# Side-chain swaps in a minibinder for a DUF3501 protein

The target is a DUF3501 family protein from Bacilli.

Target sequence: MTNTITRQDLIPLSTYRRGREEYLQKMITYKNNRRIQLSEHISLLFENRNTVLFQIQELVNCEDLEDPQEIDEYIDIYSDMIPNESELSATLFIELDDQSKLSDLLVSLKGIEHHLMMMVENEEVPAVFEEVHDDREFTTSVHYLKFPMTQNAKNLFSNGPTDVALILNHPNLTVKIALTPQSIKSLQKDLA

Starting binder: RSILERSRFRKRVRWQGREYNVVRVFLGSYDDPGIDYLLVYDEEKKNYITLRVPREEVAAALAA

Predicted complex (target, then binder):
């Protein structure tokens, strides 16, 4: 199936390393239309099979991993990031080089898991985060999430041009970011 | 179980005088291809944080 990853989809390490710099540049360019800067320190990257395969390839490279069973375990775990045809998948990053300031920011953004949505024309599509940390006084710096789409939202997305925006409406941060036509086009491919 | 809990990348990293459990390596800042991101668990903060590490330093930091 085109939405699955197996070990045979991975480039052998010696070959991967020889072409890595070129592959990195292509993936950075690919992500330009899939990355949305919500604020100075918060960004969101829409994930699909291509970005997940890249992530697995990089983990294998970083660890010099050769054991097929360990590689299969990584494939199994990270394949849960691949969206099905009725959802979008994303990673949210909260980034700050100063770790003390990052800690303060994570406290100030407590509850962010409840405050992100996508607006597709006039239809609200709330994000569903894999972890919700309501019992803590801070949030994490990385979140995996999905935007489950109704058939109407999928149809609106597919019948471009469509207005699409991300809305973060947290007590300590309110932003609305319109997606570019190029970003919308890239995401349409994920929705089949 | 969440992807964060199921992650198996267990190498330790020493960065700027501290040790962390590495959970995931992300490639490159979107606007700075010379930086890699390391998702780590910080035992003092009881939280996952992201370290921004120059790419050429990642292997040495993980080998420590």
């Amino acid at each position: 199936m085109t939405n699955t990853i197996t070990r045979q989809d991975l480039i052998p390490l010696s070959t991967y390393r020889r072409g890595r710099e070129e592959y990195l540049q292509k993936m950075i360019t690919y992500k330009n239309n899939r990355r949305i800067q919500l604020s100075e320190h918060i960004s969101l990257l829409f994930e699909n099979r291509n970005t997940v395969l890249f992530q697995i390839q990089e983990l294998v490279n970083c660890e010099d991993l050769e054991d097929p069973q360990e590689i299969d375990e990584y494939i199994d775990i990270y394949s849960d990031m691949i969206p099905n045809e009725s959802e979008l998948s994303a990673t949210l990053f909260i980034e700050l080089d100063d770790q003390s300031k990052l800690s303060d920011l994570l406290v100030s953004l407590k509850g962010i898991e409840h405050h992100l949505m996508m607006m597709v024309e006039n239809e609200e599509v709330p994000a569903v985060f894999e972890e919700v940390h309501d019992d803590r006084e801070f949030t994490t710096s990385v979140h995996y999430l999905k935007f489950p789409m109704t058939q109407n939202a999928k149809n609106l997305f597919s019948n471009g041009p469509t207005d699409v925006a991300l809305i973060l409406n947290h007590p300590n941060l309110t932003v609305k970011i319109a997606l570019t036509p190029q970003s919308i086009k890239s995401l349409q491919k994920d929705l089949a | 179980r969440s992807i964060l809990e199921r992650s198996r990348f267990r190498k330790r990293v020493r960065w700027q005088g501290r040790e962390y459990n590495v959970v995931r390596v992300f490639l490159g800042s979107y606007d700075d291809p010379g930086i890699d991101y390391l998702l780590v668990y910080d035992e003092e903060k009881k939280n996952y944080i992201t370290l921004r590490v120059p790419r050429e330093e990642v292997a040495a930091a993980l080998a420590a």

All structures and changes in binding described here come from computation, not from measurement.

## The binder's loops

Trial 1 makes p.Asp31Asn, neutralizing a binder loop residue that forms a salt bridge with the target's Arg35. Predicted binding is essentially unchanged, so the starting design remains the parent, the best design so far. Asn31 finds no lasting partner, which suggests that the bridge contributes little.

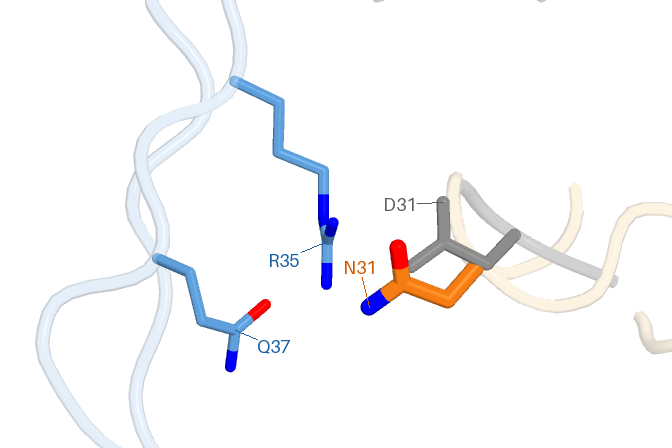
The p.Asp31Asn swap beside target Arg35 and Gln37, with the old side chain gray, the new one orange and target residues blue. In every panel, a dashed line is a polar contact in that particular model; the discussion ignores those that don't recur across predictions.

Trial 2 is p.Leu4Ile/p.Ser7Val/p.Arg8Lys. Binder Leu4 touches target Tyr144 and makes a backbone hydrogen bond to Glu130, Ser7 hydrogen-bonds to target Tyr78, and Arg8 has no regular partner. The predicted effect is neutral, and the parent stays. Ile4 and Val7 touch the same tyrosines without those hydrogen bonds, while Lys8 pairs with target Glu73. Gains and losses may cancel.

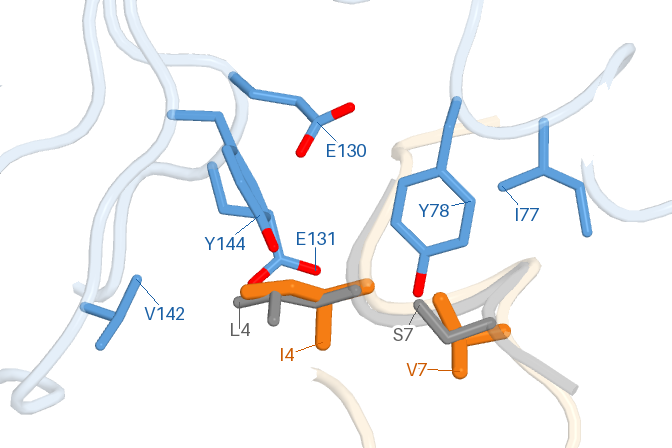
The p.Leu4Ile/p.Ser7Val swaps near target Tyr78, Glu130 and Tyr144.

Trial 3, p.Tyr30Asp, replaces a ring lying against target Arg35. The swap is computed to make little difference and is not kept. Asp30 has no steady contact, so the ring's contribution here seems dispensable.

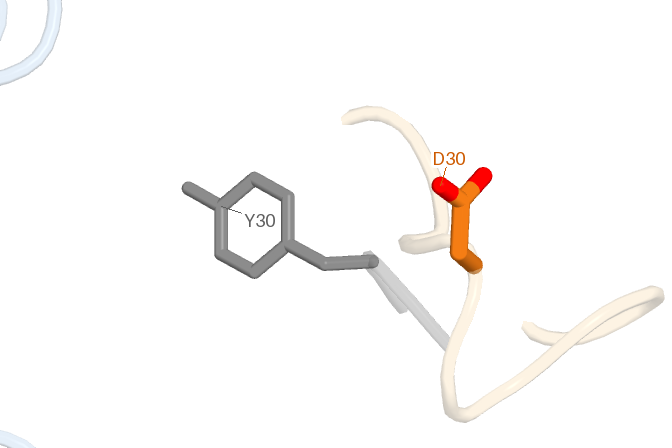
The p.Tyr30Asp swap, with the old binder overlaid on the new pose.

## The second strand and target Gln55

Trial 4 makes p.Arg24Asp in the binder's second strand, where the arginine hydrogen-bonds to target Gln55 and Tyr144 and touches Met81. This is predicted to stabilize the complex greatly, and the variant becomes the parent. Asp24 hydrogen-bonds to target Gln55 and Tyr78, and binder Phe26 now also meets Gln55. A short polar side chain probably fits this spot better than a long cation, letting the strand settle against the target.

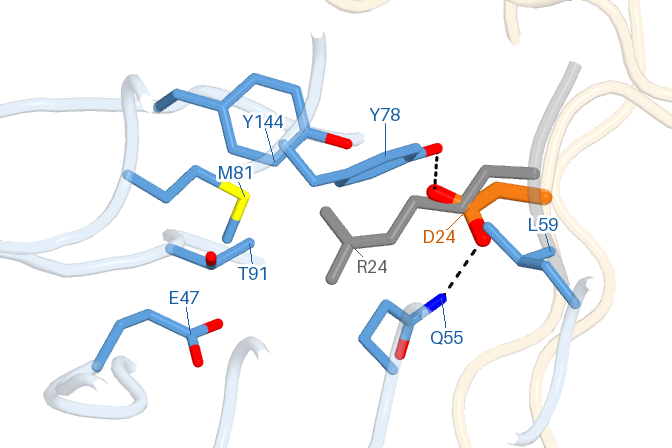
The p.Arg24Asp swap among target Gln55, Tyr78, Met81 and Tyr144.

Trial 5 is p.Val23Phe/p.Asp24Tyr/p.Arg52Asn. Binder Val23 grazes target Tyr78, Asp24 bonds to Gln55 and Tyr78, and Arg52 forms salt bridges with target Glu95 and Asp97. The predicted effect is strongly negative, and the set is dropped. Phe23 gains a backbone hydrogen bond to Tyr78, but Tyr24 merely rests on Gln55, and Asn52 trades the bridges for a hydrogen bond to Asp97. Losing the aspartate's bonds is a plausible cause, though the trial does not isolate it.

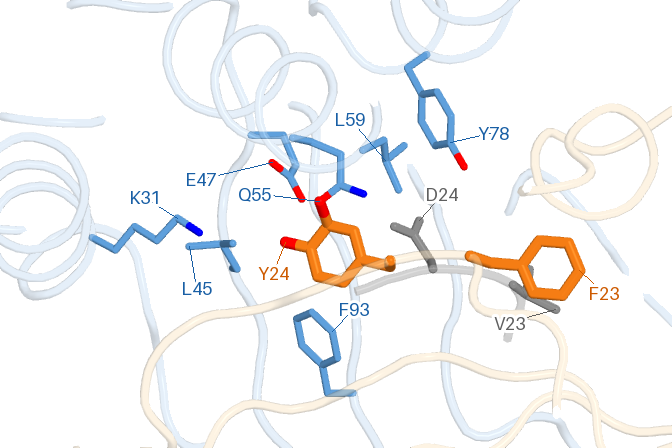
The p.Val23Phe/p.Asp24Tyr swaps near target Gln55, Leu59 and Tyr78.

## The N-terminal loop and the target's acidic surface

Trial 6, p.Leu4Glu, puts a charge where leucine touches target Tyr144. Computed binding stays level, as does the choice of parent. Glu4 has no stable contact, and binder Ile3 leaves target Tyr78 and Met81, but binder Arg1 gains salt bridges to target Asp76 and Asp80. The loop appears to exchange one set of contacts for another.

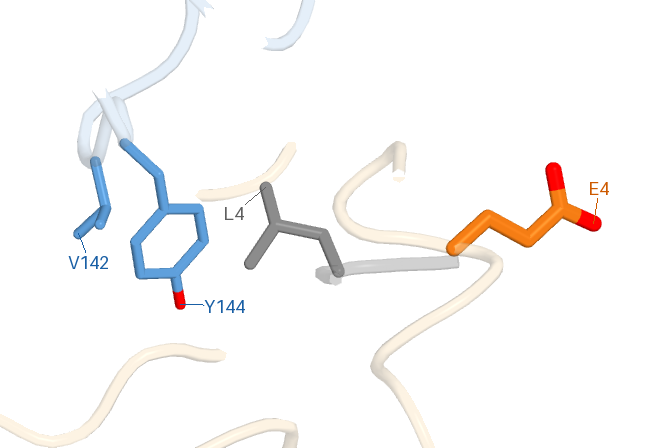
The p.Leu4Glu swap beside target Val142 and Tyr144.

Trial 7 is p.Ser7Arg/p.Arg8Pro. In the parent, Ser7 has no steady partner, while Arg8 lies along target Glu73, Tyr74 and Ile77, pairing with the glutamate. The pair of swaps is computed to be favorable and is carried forward. Arg7 forms a salt bridge with target Glu63 and hydrogen-bonds to Tyr74 and Tyr78, while Pro8 sits against Glu73 and Tyr74. Binder Arg6 and Arg10 also gain salt bridges. Proline may stiffen the loop with its arginines facing the acidic surface, but neither swap can be credited alone.

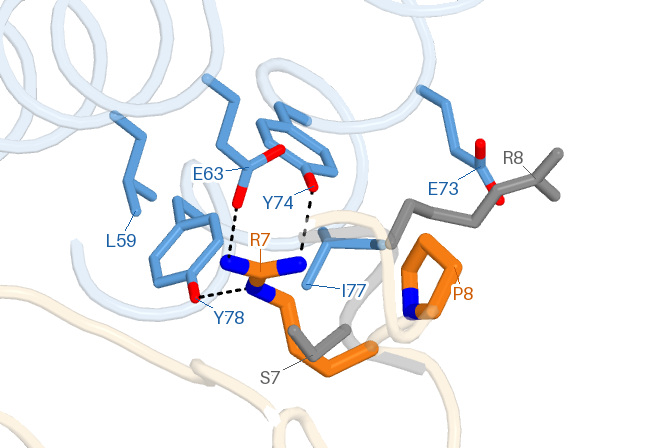
The p.Ser7Arg/p.Arg8Pro swaps with target Glu63, Glu73, Tyr74 and Tyr78.

Trial 8, p.Ser2Glu, replaces a serine that touches target Glu130 and hydrogen-bonds to Glu131. No real change is predicted, and the serine stays. Glu2 touches both glutamates, placing its charge near Glu131. A flexible chain end may tolerate that repulsion.

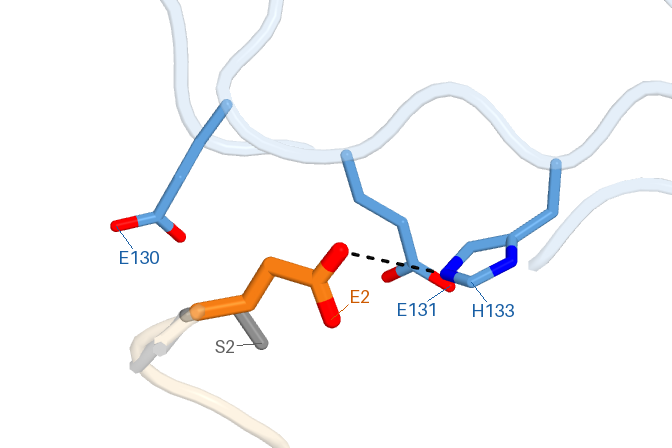
The p.Ser2Glu swap near target Glu130, Glu131 and His133.

Trial 9 makes p.Arg10Ile. The arginine forms salt bridges with target Glu70 and Glu73 and hydrogen-bonds to Tyr74. The swap is predicted to destabilize the complex severely and is discarded. Ile10 touches only target Glu63, and binder Arg6 loses its bridge to target Asp76. This acidic patch likely needs the reach and positive charge that isoleucine lacks.

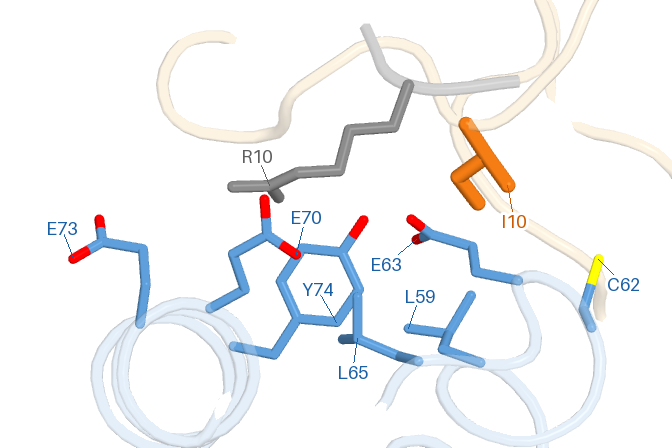
The p.Arg10Ile swap with target Glu63, Glu70, Glu73 and Tyr74.

## The binder's sheet and adjoining loops

Trial 10 is p.Ile3Trp/p.Asp24Leu/p.Gly28Trp. Binder Ile3 nestles among target Ile77, Tyr78, Met81, Glu130 and Tyr144, Asp24 bonds to Gln55 and Tyr78, and Gly28 just brushes target Arg35. The combination is computed to be highly unfavorable, so the parent stands. Trp3 keeps the isoleucine's partners, and Trp28 spreads over target residues including Leu24, Ile28 and Phe54, but the binder's new Leu24 loses the aspartate's hydrogen bonds. As in trial 5, that loss is suspect, although either tryptophan could also crowd the interface. Added contact need not improve a design.

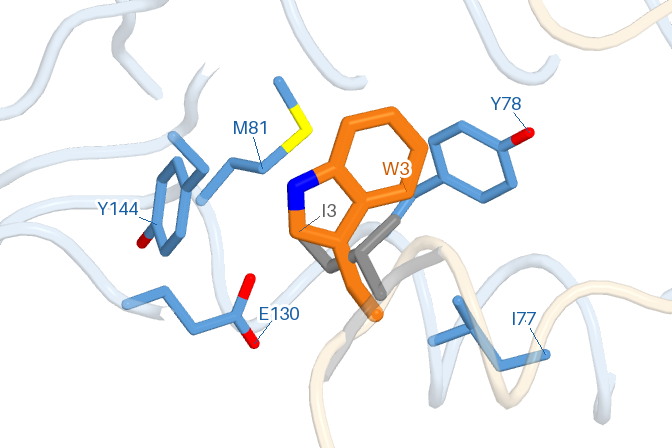
The p.Ile3Trp swap among target Ile77, Tyr78, Met81, Glu130 and Tyr144.

Trial 11, p.Val22Phe, enlarges a second-strand residue that only skims target Cys62. The predicted effect is positive, and the swap joins the parent. Phe22 lies against target Leu59, Cys62 and Glu63, probably covering helix surface that valine is too short to reach.

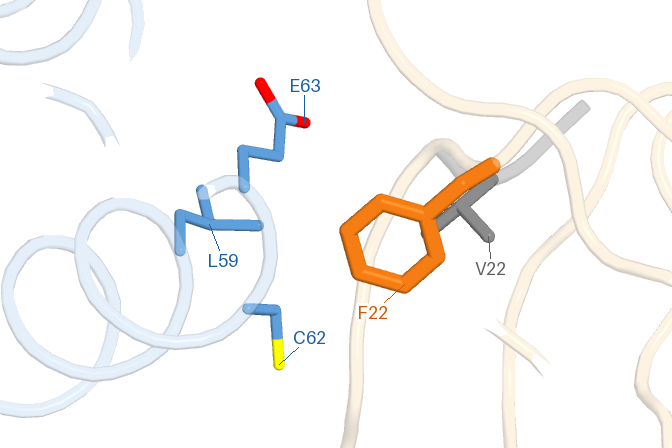
The p.Val22Phe swap against target Leu59, Cys62 and Glu63.

Trial 12 is p.Tyr30His/p.Thr50His/p.Arg52Tyr. Binder Tyr30 now touches target Ile28, Thr29 and Asn32. In the fourth strand, Thr50 hydrogen-bonds with target Ile94, Gln99 and Ser141, and Arg52 touches target Asp97. The set is predicted to destabilize the complex and is left behind. His30 moves to target Gln37, while His50 and Tyr52 gather around target Glu95 and Leu96, and position 50 loses Ser141. Extra bulk may disturb the strand's fit, but the contacts single out no cause.

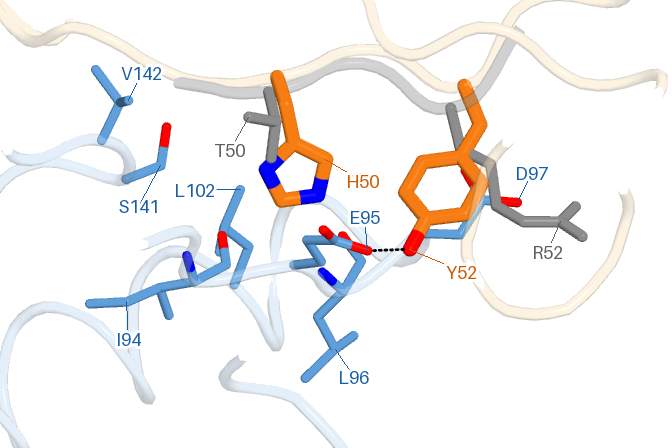
The p.Thr50His/p.Arg52Tyr swaps near target Ile94, Glu95, Leu96, Asp97 and Ser141.

Trial 13, p.Leu27Ile, reshapes a second-strand side chain resting on target Leu24, Ile28 and Phe54. The computed effect is negligible, and the parent is retained. Ile27 keeps those partners, reaches target Glu58 and makes a backbone hydrogen bond to Lys31. Contacts lost by binder Ser29 and Tyr30 may offset this.

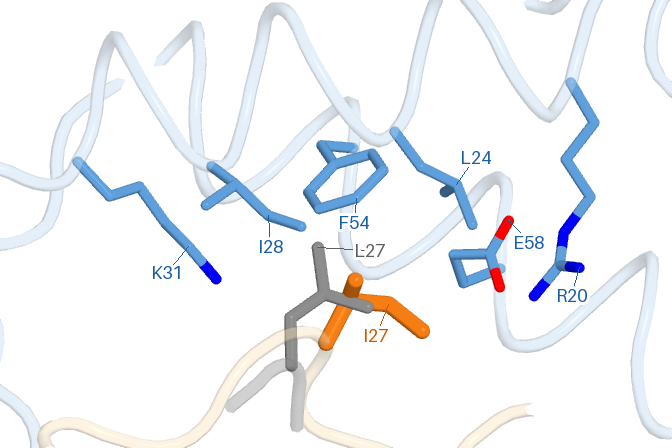
The p.Leu27Ile swap with target Leu24, Ile28, Lys31, Phe54 and Glu58.

Trial 14 is p.Leu27Ile/p.Gly34Glu/p.Tyr37Val. Binder Leu27 occupies the same hydrophobic patch, Gly34 sits in a loop without a steady partner, and Tyr37, in the third strand, touches target Glu95. Together the swaps are predicted to stabilize the complex, and all are kept. Ile27 repeats its trial 13 contacts, Glu34 grazes target Gln25, and Val37 still meets Glu95. Since p.Leu27Ile alone is neutral, the gain presumably needs at least one of the other swaps. Valine's preference for strands may help, but the contacts do not explain the result.

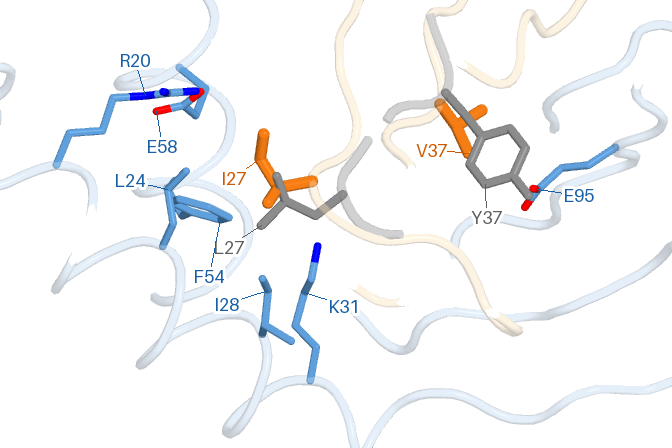
The p.Leu27Ile/p.Tyr37Val swaps with target Leu24, Ile28, Phe54 and Glu95.

Trial 15, p.Arg52Asn, replaces an arginine that touches target Leu96 and pairs with Glu95 and Asp97. The predicted effect is neutral, so the arginine stays. Asn52 hydrogen-bonds to Glu95, apparently an adequate substitute. Although the parent differs, this suggests that the loss in trial 5 comes from its second-strand swaps.

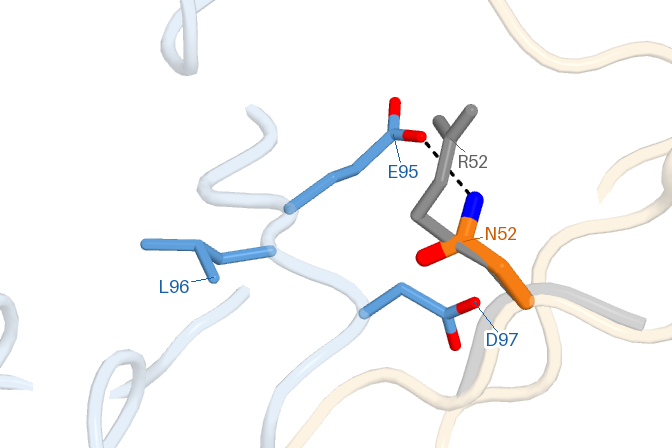
The p.Arg52Asn swap beside target Glu95, Leu96 and Asp97.

## The whole interface

The best design overall comes from trial 14 and carries p.Ser7Arg/p.Arg8Pro/p.Val22Phe/p.Arg24Asp/p.Leu27Ile/p.Gly34Glu/p.Tyr37Val. It is predicted to bind far better than the start, and its interface is modelled with confidence.

Final binder: RSILERRPFRKRVRWQGREYNFVDVFIGSYDDPEIDVLLVYDEEKKNYITLRVPREEVAAALAA

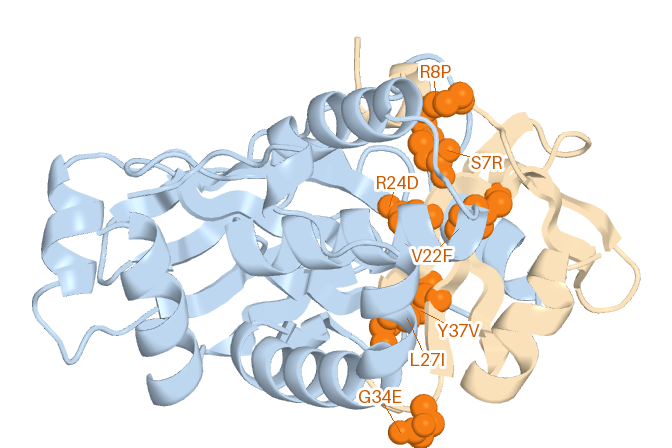
The final complex, with the target pale blue, the binder pale orange and side chains that differ from the start as orange spheres.

The predictions favor a short hydrogen-bonding side chain at binder position 24, with aspartate facing target Gln55 and Tyr78. Hydrophobic residues flank it: an aromatic ring at 22 against target Leu59 and Cys62, and leucine or isoleucine at 27 against target Phe54. They also favor a cationic loop over target Glu63, Glu70 and Glu73, built from Arg10 and the Arg7–Pro8 pair. Binder Ile3, Phe26 and Thr50 contact the target broadly in the model, though none is tested alone.

The changes to avoid are arginine at 24, probably tyrosine or leucine there too, and a hydrophobic replacement for Arg10. Introducing histidines at 30 and 50 together with tyrosine at 52 is also disfavored. Single swaps at binder positions 2, 4, 30, 31 and 52 leave predicted binding about the same, even where they remove a salt bridge.